# Minibinder variants against a Mycobacteriales phosphatase domain protein

The target was the phosphotyrosine protein phosphatase I domain-containing protein from Mycobacteriales.

Target sequence: MVLRHSTTDLSGHVGRPPSADRVRNTHTEPVNILVVCTGNICRSPIAQRMLEQRSSALGLGWTVSSAGTRAMNGHDMHPESARALRALGLDPLPFASRFLTPPLIADSDLVLCLARDHRAAARQLAPIRWRTIITLREAGLDPAVSADRNAASLDIADPLGKPAAEFDRAAAEIAEAIDAAIPVISGGL

Starting minibinder sequence: GLTKEEIREINKQKAKKEKYKLTDEFFDIMDKLDPKDPKDKKEIERLLAILKIRLKAIDEKYAQ

Predicted complex (target, then binder):
């Protein structure tokens, strides 16, 4: 039944629509998603904007933010990431990069990492949270199917320093992974 | 040859890679455990304590 409870346990859900009004305005309602890559410049800004768009379009009520395992605070996203977002009809602004910290993880319900190295780094910062710190590609996997969680195919490759086409490829891979993940995340909440 | 700073950076990258691999291995084991089962919960806590010690040991190994 967890898949049919799109809101938190506080509102009690399948077969109980009137009680939703009585439990509104709780701190357990929207999912707070933190997206993580290395620099918070190339991949995670794209993923953040796409997740924000999908959440809005599907009425999911998600709050999305991003950070980087080796990010500098306060930098613009990469110009080619911004271009790739605009080509998809998404607004890249406003944006400022952030260094990943334990409080950012603690304030999130789910951490979606663009690669296994980001997952490992985030888990080292918050080991108790490990079940909610996964790669974006993992998030879309059928939970009934055993999967190699160390497979290189879980990584979305870093386009930094590569031609513009690599940013388009990264954006396409991120979009595909997000669209696979949303039914699992929203159904399993 | 390599400078002392270049060697230090190489060792830092080796430590980071080794720590990521160890972290993934421990969490693969813990994914098979049920945190609602008291025996499994104790095992998870034990594994996390061991992981913390081993991560520190890796840092110390490469702290040249």
């Amino acid at each position: 039944m967890v898949l049919r409870h799109s809101t938190t346990d506080l509102s009690g859900h399948v077969g109980r629509p009137p009680s939703a009004d009585r439990v509104r305005n709780t701190h357990t309602e929207p999912v707070n998603i933190l997206v993580v890559c290395t620099g918070n410049i190339c991949r995670s800004p794209i993923a953040q904007r796409m997740l924000e768009q999908r959440s809005s379009a599907l009425g999911l009520g998600w709050t999305v933010s991003s950070a980087g395992t080796r990010a500098m605070n306060g930098h613009d996203m990469h110009p080619e990431s911004a271009r790739a977002l605009r080509a998809l009809g998404l607004d890249p602004l406003p944006f400022a990069s952030r260094f990943l910290t334990p409080p950012l993880i603690a304030d999130s319900d789910l951490v979606l990492c663009l690669a296994r190295d980001h997952r490992a780094a985030a888990r080292q910062l918050a080991p108790i949270r490990w079940r909610t710190i996964i790669t974006l590609r993992e998030a879309g996997l059928d939970p009934a199917v055993s999967a190699d969680r160390n497979a290189a195919s879980l990584d979305i490759a870093d386009p930094l320093g590569k031609p513009a086409a690599e940013f388009d490829r990264a954006a396409a891979e991120i979009a595909e992974a997000i669209d696979a993940a949303i039914p699992v995340i929203s159904g399993g909440l | 040859g390599l400078t002392k700073e270049e060697i230090r950076e190489i060792n830092k990258q080796k430590a980071k890679k080794e720590k990521y691999k160890l972290t993934d291995e421990f969490f693969d084991i813990m994914d098979k455990l049920d945190p609602k089962d008291p025996k499994d919960k104790k095992e998870i806590e034990r594994l996390l304590a061991i992981l913390k010690i081993r991560l520190k040991a890796i840092d110390e190994k490469y702290a040249q």

Every structure and every effect on binding described here was computed, not measured.

## The first helix and the loop after it

The first candidate changed Asp31, late in the binder's first helix, which lay against target Arg149 and formed a salt bridge with it. The predicted call on D31T was reduced binding relative to the starting design, the initial reference. No reliable bound arrangement emerged. Threonine carries no charge, so losing the salt bridge was a plausible cause.

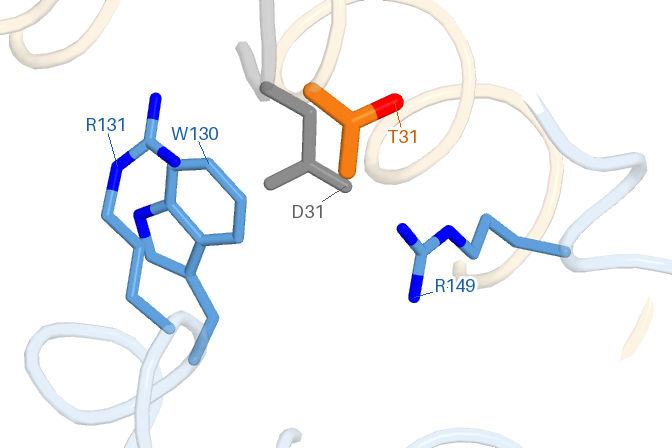
D31T near target Trp130, Arg131 and Arg149, with the old side chain gray, the new one orange and target residues blue. Each close-up shows one of several predicted models, with close polar atoms joined by dashes; the discussion ignores those that don't recur across predictions.

F27L altered a first-helix phenylalanine that rested on target Arg123, Pro127 and Trp130. According to the structural model, it decreased binding, and the binder's placement became uncertain. Leucine is also hydrophobic, but probably could not cover this patch as a broad, flat ring did.

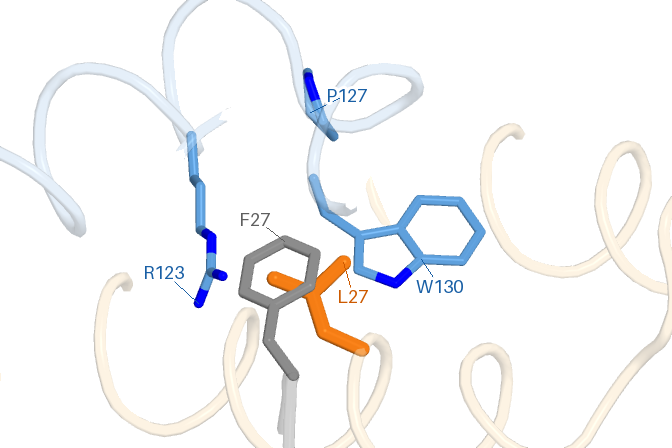
F27L beside target Arg123, Pro127 and Trp130.

Lys19, on the same helix, shared a backbone hydrogen bond with target Gln124. Applied to the reference, K19R yielded a looser predicted binder with no dependable pose. Arginine preserves both the charge and the backbone, so the contacts did not explain the loss.

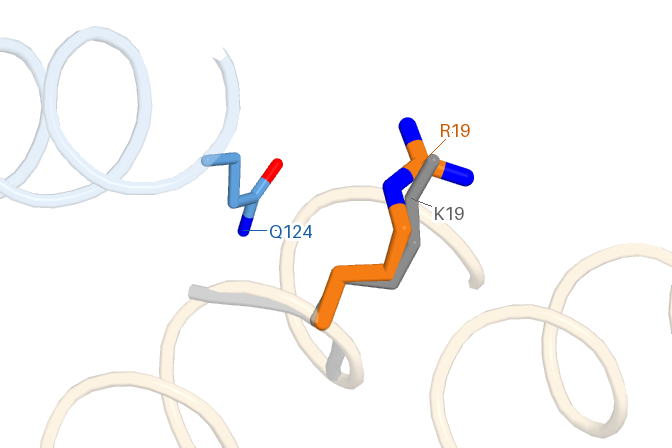
K19R near target Gln124, with the variant overlaid on the earlier design's pose.

P35W replaced a proline in the binder's loop that leaned on target Arg131. The prediction was weaker binding, and the complex could not be modelled with confidence. Proline restricts the backbone, so a bulky replacement may have unsettled the loop.

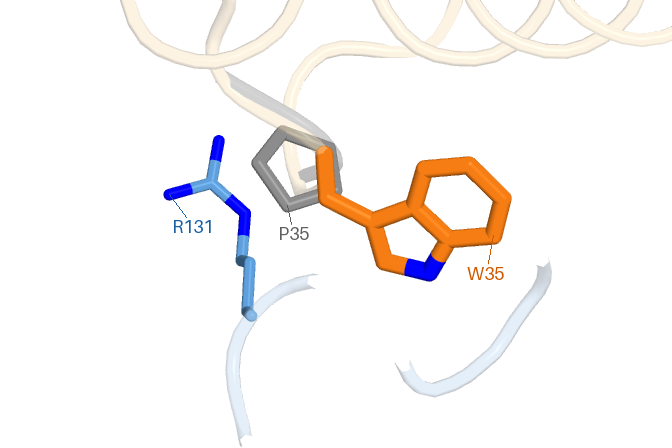
P35W near target Arg131, with the variant overlaid on the earlier design's pose.

Back on the first helix, D24L removed an aspartate that formed a salt bridge with target Arg119. Modelled binding decreased, leaving no trustworthy pose. Leucine likely deprived the arginine of a charged partner. The starting design remained the reference.

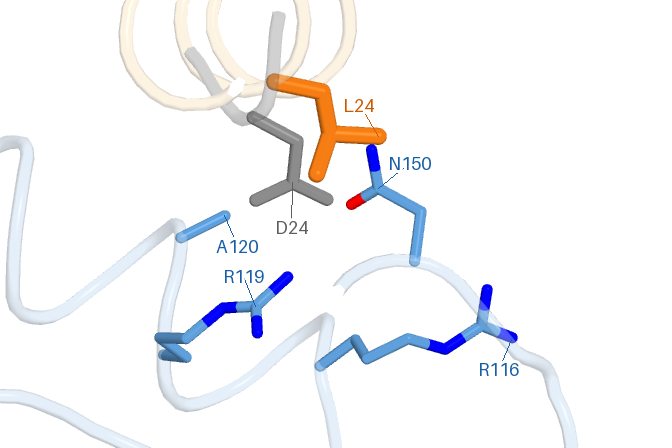
D24L among target Arg116, Arg119, Ala120 and Asn150.

## The edges of the interface

Lys12, earlier in the binder's first helix, had no lasting contact with the target. K12Y yielded a tighter predicted binder. The new tyrosine lay against target Arg70, and binder Lys16 no longer sat close to that like charge. An aromatic ring suits arginine's flat guanidinium group, so both added packing and reduced repulsion may have helped. This candidate became the reference.

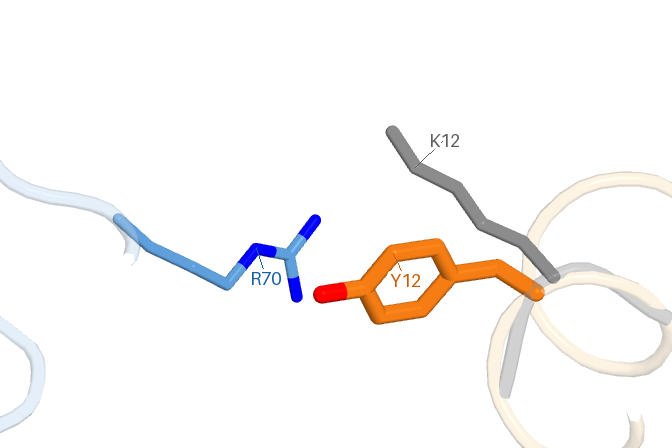
K12Y beside target Arg70, with the old binder overlaid on the new pose.

K36G changed a lysine in the binder's loop that did not consistently reach the target. The predicted call was essentially unchanged binding. Glycine made no stable contact either, suggesting that this side chain contributed little. The mutation was not carried forward.

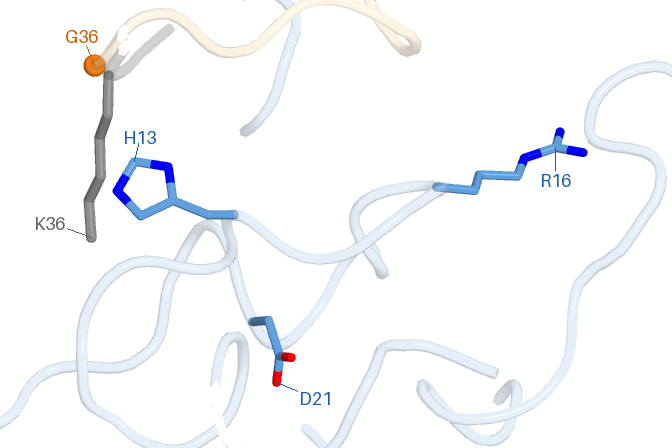
K36G with target His13, Arg16 and Asp21.

P35Y put tyrosine in place of the loop proline that rested on target Arg131. In the structural model, binding decreased. Tyr35 only grazed target Ile128 and did not keep the Arg131 contact. As with tryptophan, a large ring seemed a poor substitute for compact, rigid proline.

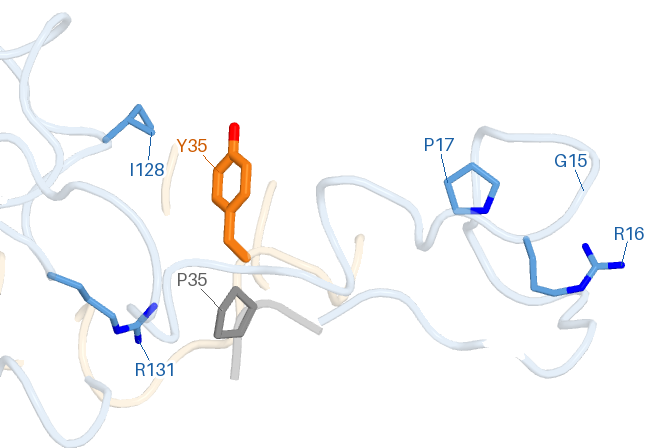
P35Y with target Gly15, Arg16, Pro17, Ile128 and Arg131.

## The central face and the second helix

The next candidate combined F27A, L33M and L48V. In the reference, Phe27 covered target Arg123, Pro127 and Trp130, loop residue Leu33 had no persistent partner, and second-helix Leu48 touched target Pro127. Together the mutations yielded a looser predicted binder.

Ala27 retained only target Trp130, Met33 made a backbone hydrogen bond to target Arg131, and Val48 reached target Pro127 and Ile128. Elsewhere, binder Lys16 gained a salt bridge to target Asp117, and binder Lys52 met target Pro127. Binder Thr23 traded target Ala120 for Arg123, while binder Tyr20 lost target Ala121 and Gln124. The missing ring plausibly outweighed the gains, although its effect was not isolated.

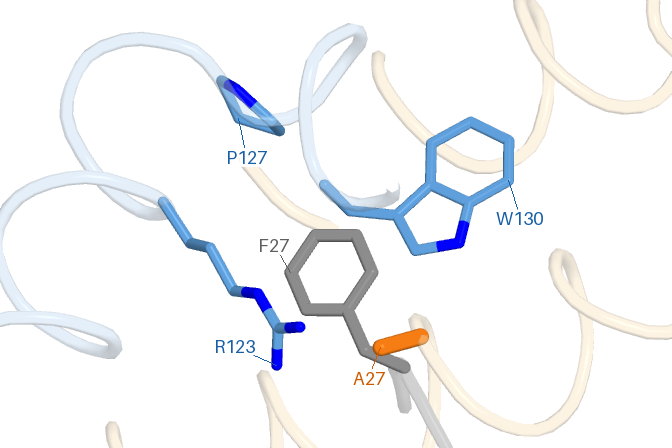
F27A beside target Arg123, Pro127 and Trp130.

Y12R, D28E and I44Q came together. Binder Tyr12 had rested on target Arg70, Asp28 had hydrogen-bonded to target Asn150, and second-helix Ile44 had touched target Trp130. The predicted call was greatly reduced binding, with no reliable pose. Arginine facing arginine, an overlong acid, or a polar group against the tryptophan could each have contributed.

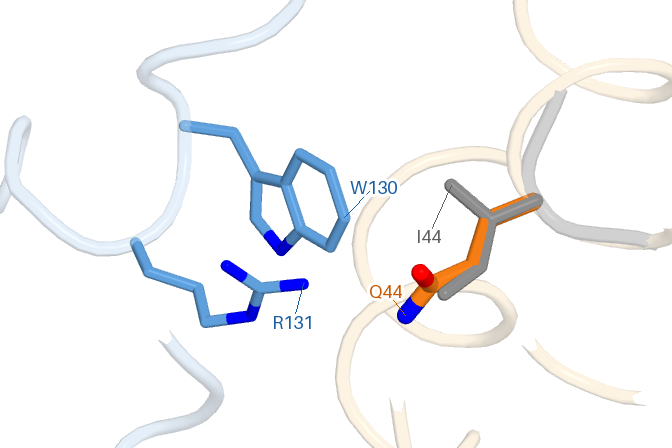
I44Q near target Trp130 and Arg131, with the variant overlaid on the earlier design's pose.

Y12K, Y20F and T23N all fell on the first helix. Tyr12 had contacted target Arg70, and Tyr20 had stretched across target Asp117, Ala120, Ala121 and Gln124. Binder Thr23 had sat against target Ala120 and Gln124, hydrogen-bonding to the latter. According to the model, binding decreased sharply, and no clear placement remained. Lys12 undid the earlier favorable mutation, which probably explained part of the drop; the costs at positions 20 and 23 could not be separated.

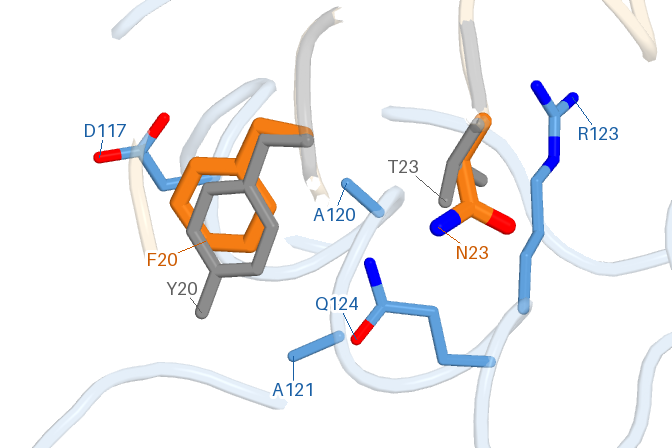
Y20F and T23N near target Asp117, Ala120, Ala121, Arg123 and Gln124, with the variant overlaid on the earlier design's pose.

F27S alone replaced the ring lying on target Arg123, Pro127 and Trp130. It yielded a far looser predicted binder whose position was unresolved. Small, polar serine presumably offered neither the reach nor the hydrophobic surface this patch needed.

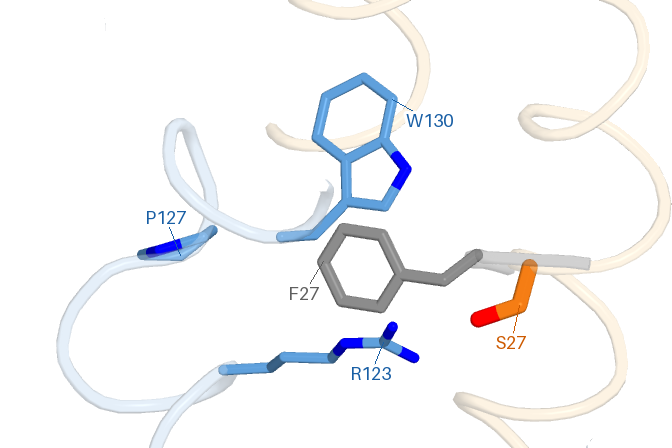
F27S beside target Arg123, Pro127 and Trp130, with the variant overlaid on the earlier design's pose.

Another candidate carried Y20W, F27L and L48H. Binder Tyr20 had lain along the target helix from Asp117 to Gln124, while Phe27 and Leu48 had both met target Pro127, the ring also covering Arg123 and Trp130. The prediction was much weaker binding, without a credible pose. F27L had already been unfavorable alone in the starting design, and a bulkier Trp20 or more polar His48 may have added to the damage.

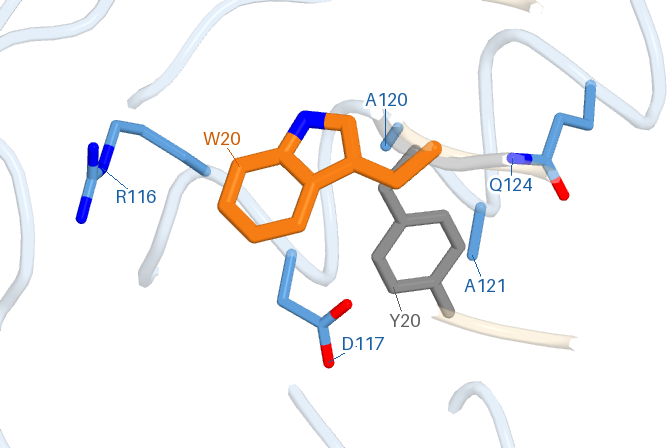
Y20W among target Arg116, Asp117, Ala120, Ala121 and Gln124.

K16T, F27E and K36E followed. First-helix Lys16 had only brushed target Asp117, Phe27 had occupied the patch around target Pro127, and Lys36 had lacked a regular partner. Modelled binding fell steeply, and no contacts could be assigned with confidence. Glutamate at position 27 was the likeliest cause, since burying a charge against proline and tryptophan is costly even with an arginine nearby, but it was not tested alone.

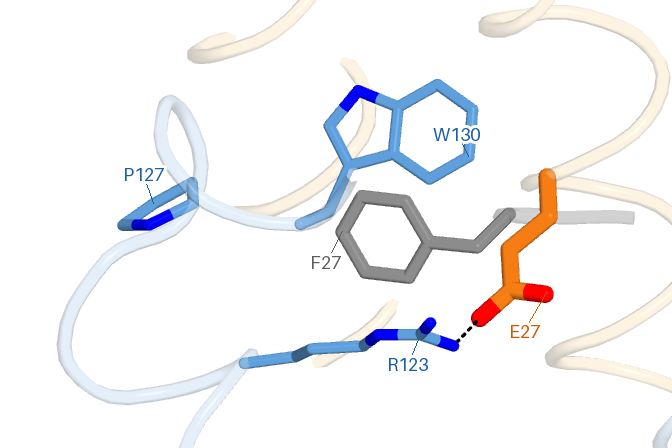
F27E beside target Arg123, Pro127 and Trp130.

Y12F, K19E and F27W changed the binder's tyrosine on target Arg70, its lysine with a backbone hydrogen bond to target Gln124, and its central phenylalanine by target Trp130. The set yielded a much looser predicted binder with no settled pose. Tryptophan may have been too large, though the lost hydroxyl or reversed charge could also have been responsible.

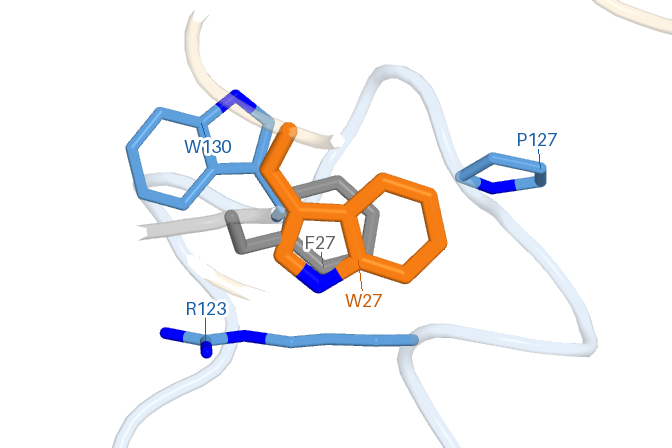
F27W beside target Arg123, Pro127 and Trp130.

K19Q, F27H and D28V replaced the binder residues that had met target Gln124, the patch around target Pro127, and target Asn150, respectively. The predicted call was a large loss of binding, again without a dependable complex. Histidine is smaller and more polar than phenylalanine, and valine's side chain cannot hydrogen-bond, so several losses may have combined. The K12Y candidate remained the reference.

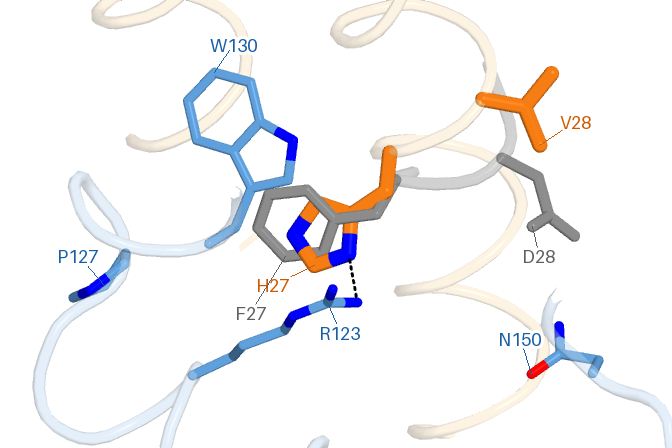
F27H and D28V near target Arg123, Pro127, Trp130 and Asn150.

Y20N, M30I and L48I spanned both binder helices. Tyr20 had covered target Asp117, Ala120, Ala121 and Gln124, first-helix Met30 had leaned on target Trp130, and Leu48 had touched target Pro127. According to the structural model, the combination greatly increased binding, and it became the reference.

Asn20 hydrogen-bonded to target Asp117 and Gln124 while staying against Ala120. Ile30 kept the contact with target Trp130, and Ile48 reached target Ile128 as well as Pro127. Binder Asp31 lost a hydrogen bond to target Trp130. The small amide may have matched its polar neighbors better than a ring, while the isoleucines may have fitted the nonpolar surface more closely. No mutation could be credited alone, and Val48 had also reached Ile128 in a candidate that fared worse.

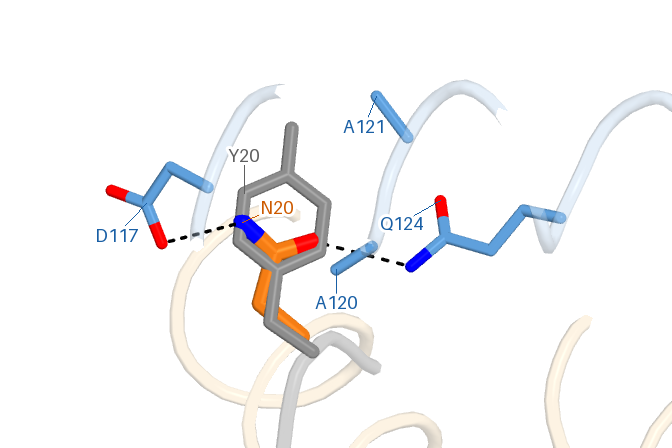
Y20N among target Asp117, Ala120, Ala121 and Gln124.

## The whole interface

The best design carried K12Y, Y20N, M30I and L48I. Its predicted binding was far better than that of the start, and its interface was modelled with confidence.

Final sequence: GLTKEEIREINYQKAKKEKNKLTDEFFDIIDKLDPKDPKDKKEIERLIAILKIRLKAIDEKYAQ

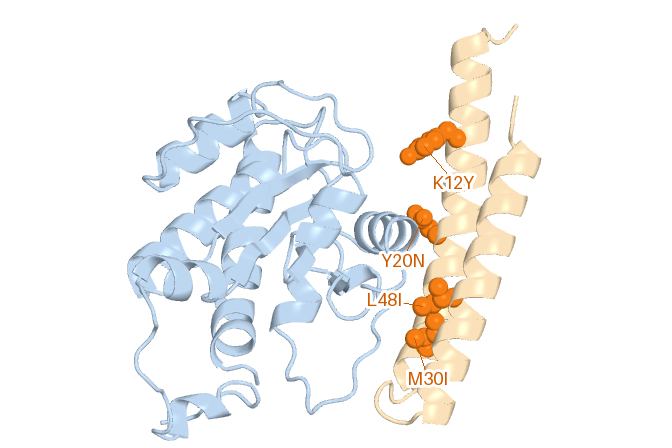
The final complex, with the target pale blue, the binder pale orange and side chains that differ from the start as orange spheres.

The predictions favored a hydrophobic center, with binder Phe27 against target Arg123, Pro127 and Trp130. Every candidate that replaced it fared worse, although only leucine and serine were tested alone. Branched nonpolar side chains surrounded it in the best design, with Ile30 on target Trp130 and Ile48 on target Pro127 and Ile128. Binder Lys52 and Leu55 added packing on target Pro127 and Gln124, respectively.

Along the target helix, the favored design offered short polar side chains. Asn20 hydrogen-bonded to target Asp117 and Gln124, Thr23 also bonded to that glutamine, and Asp24 paired with target Arg119. The support for Asn20 and the two isoleucines applied to them as a set. At one edge, target Arg70 was better served by tyrosine than lysine at binder position 12, with binder Glu9 supplying a salt bridge. At the other, compact Pro35 suited target Arg131.

The predictions argued against shrinking Phe27 or making it polar, putting large aromatics at position 35, and swapping Asp24 or Asp31 for the uncharged residues tried, though Asp31 ended up against target Trp130 without its original salt bridge. They also favored keeping binder Lys19, where even arginine lowered computed binding.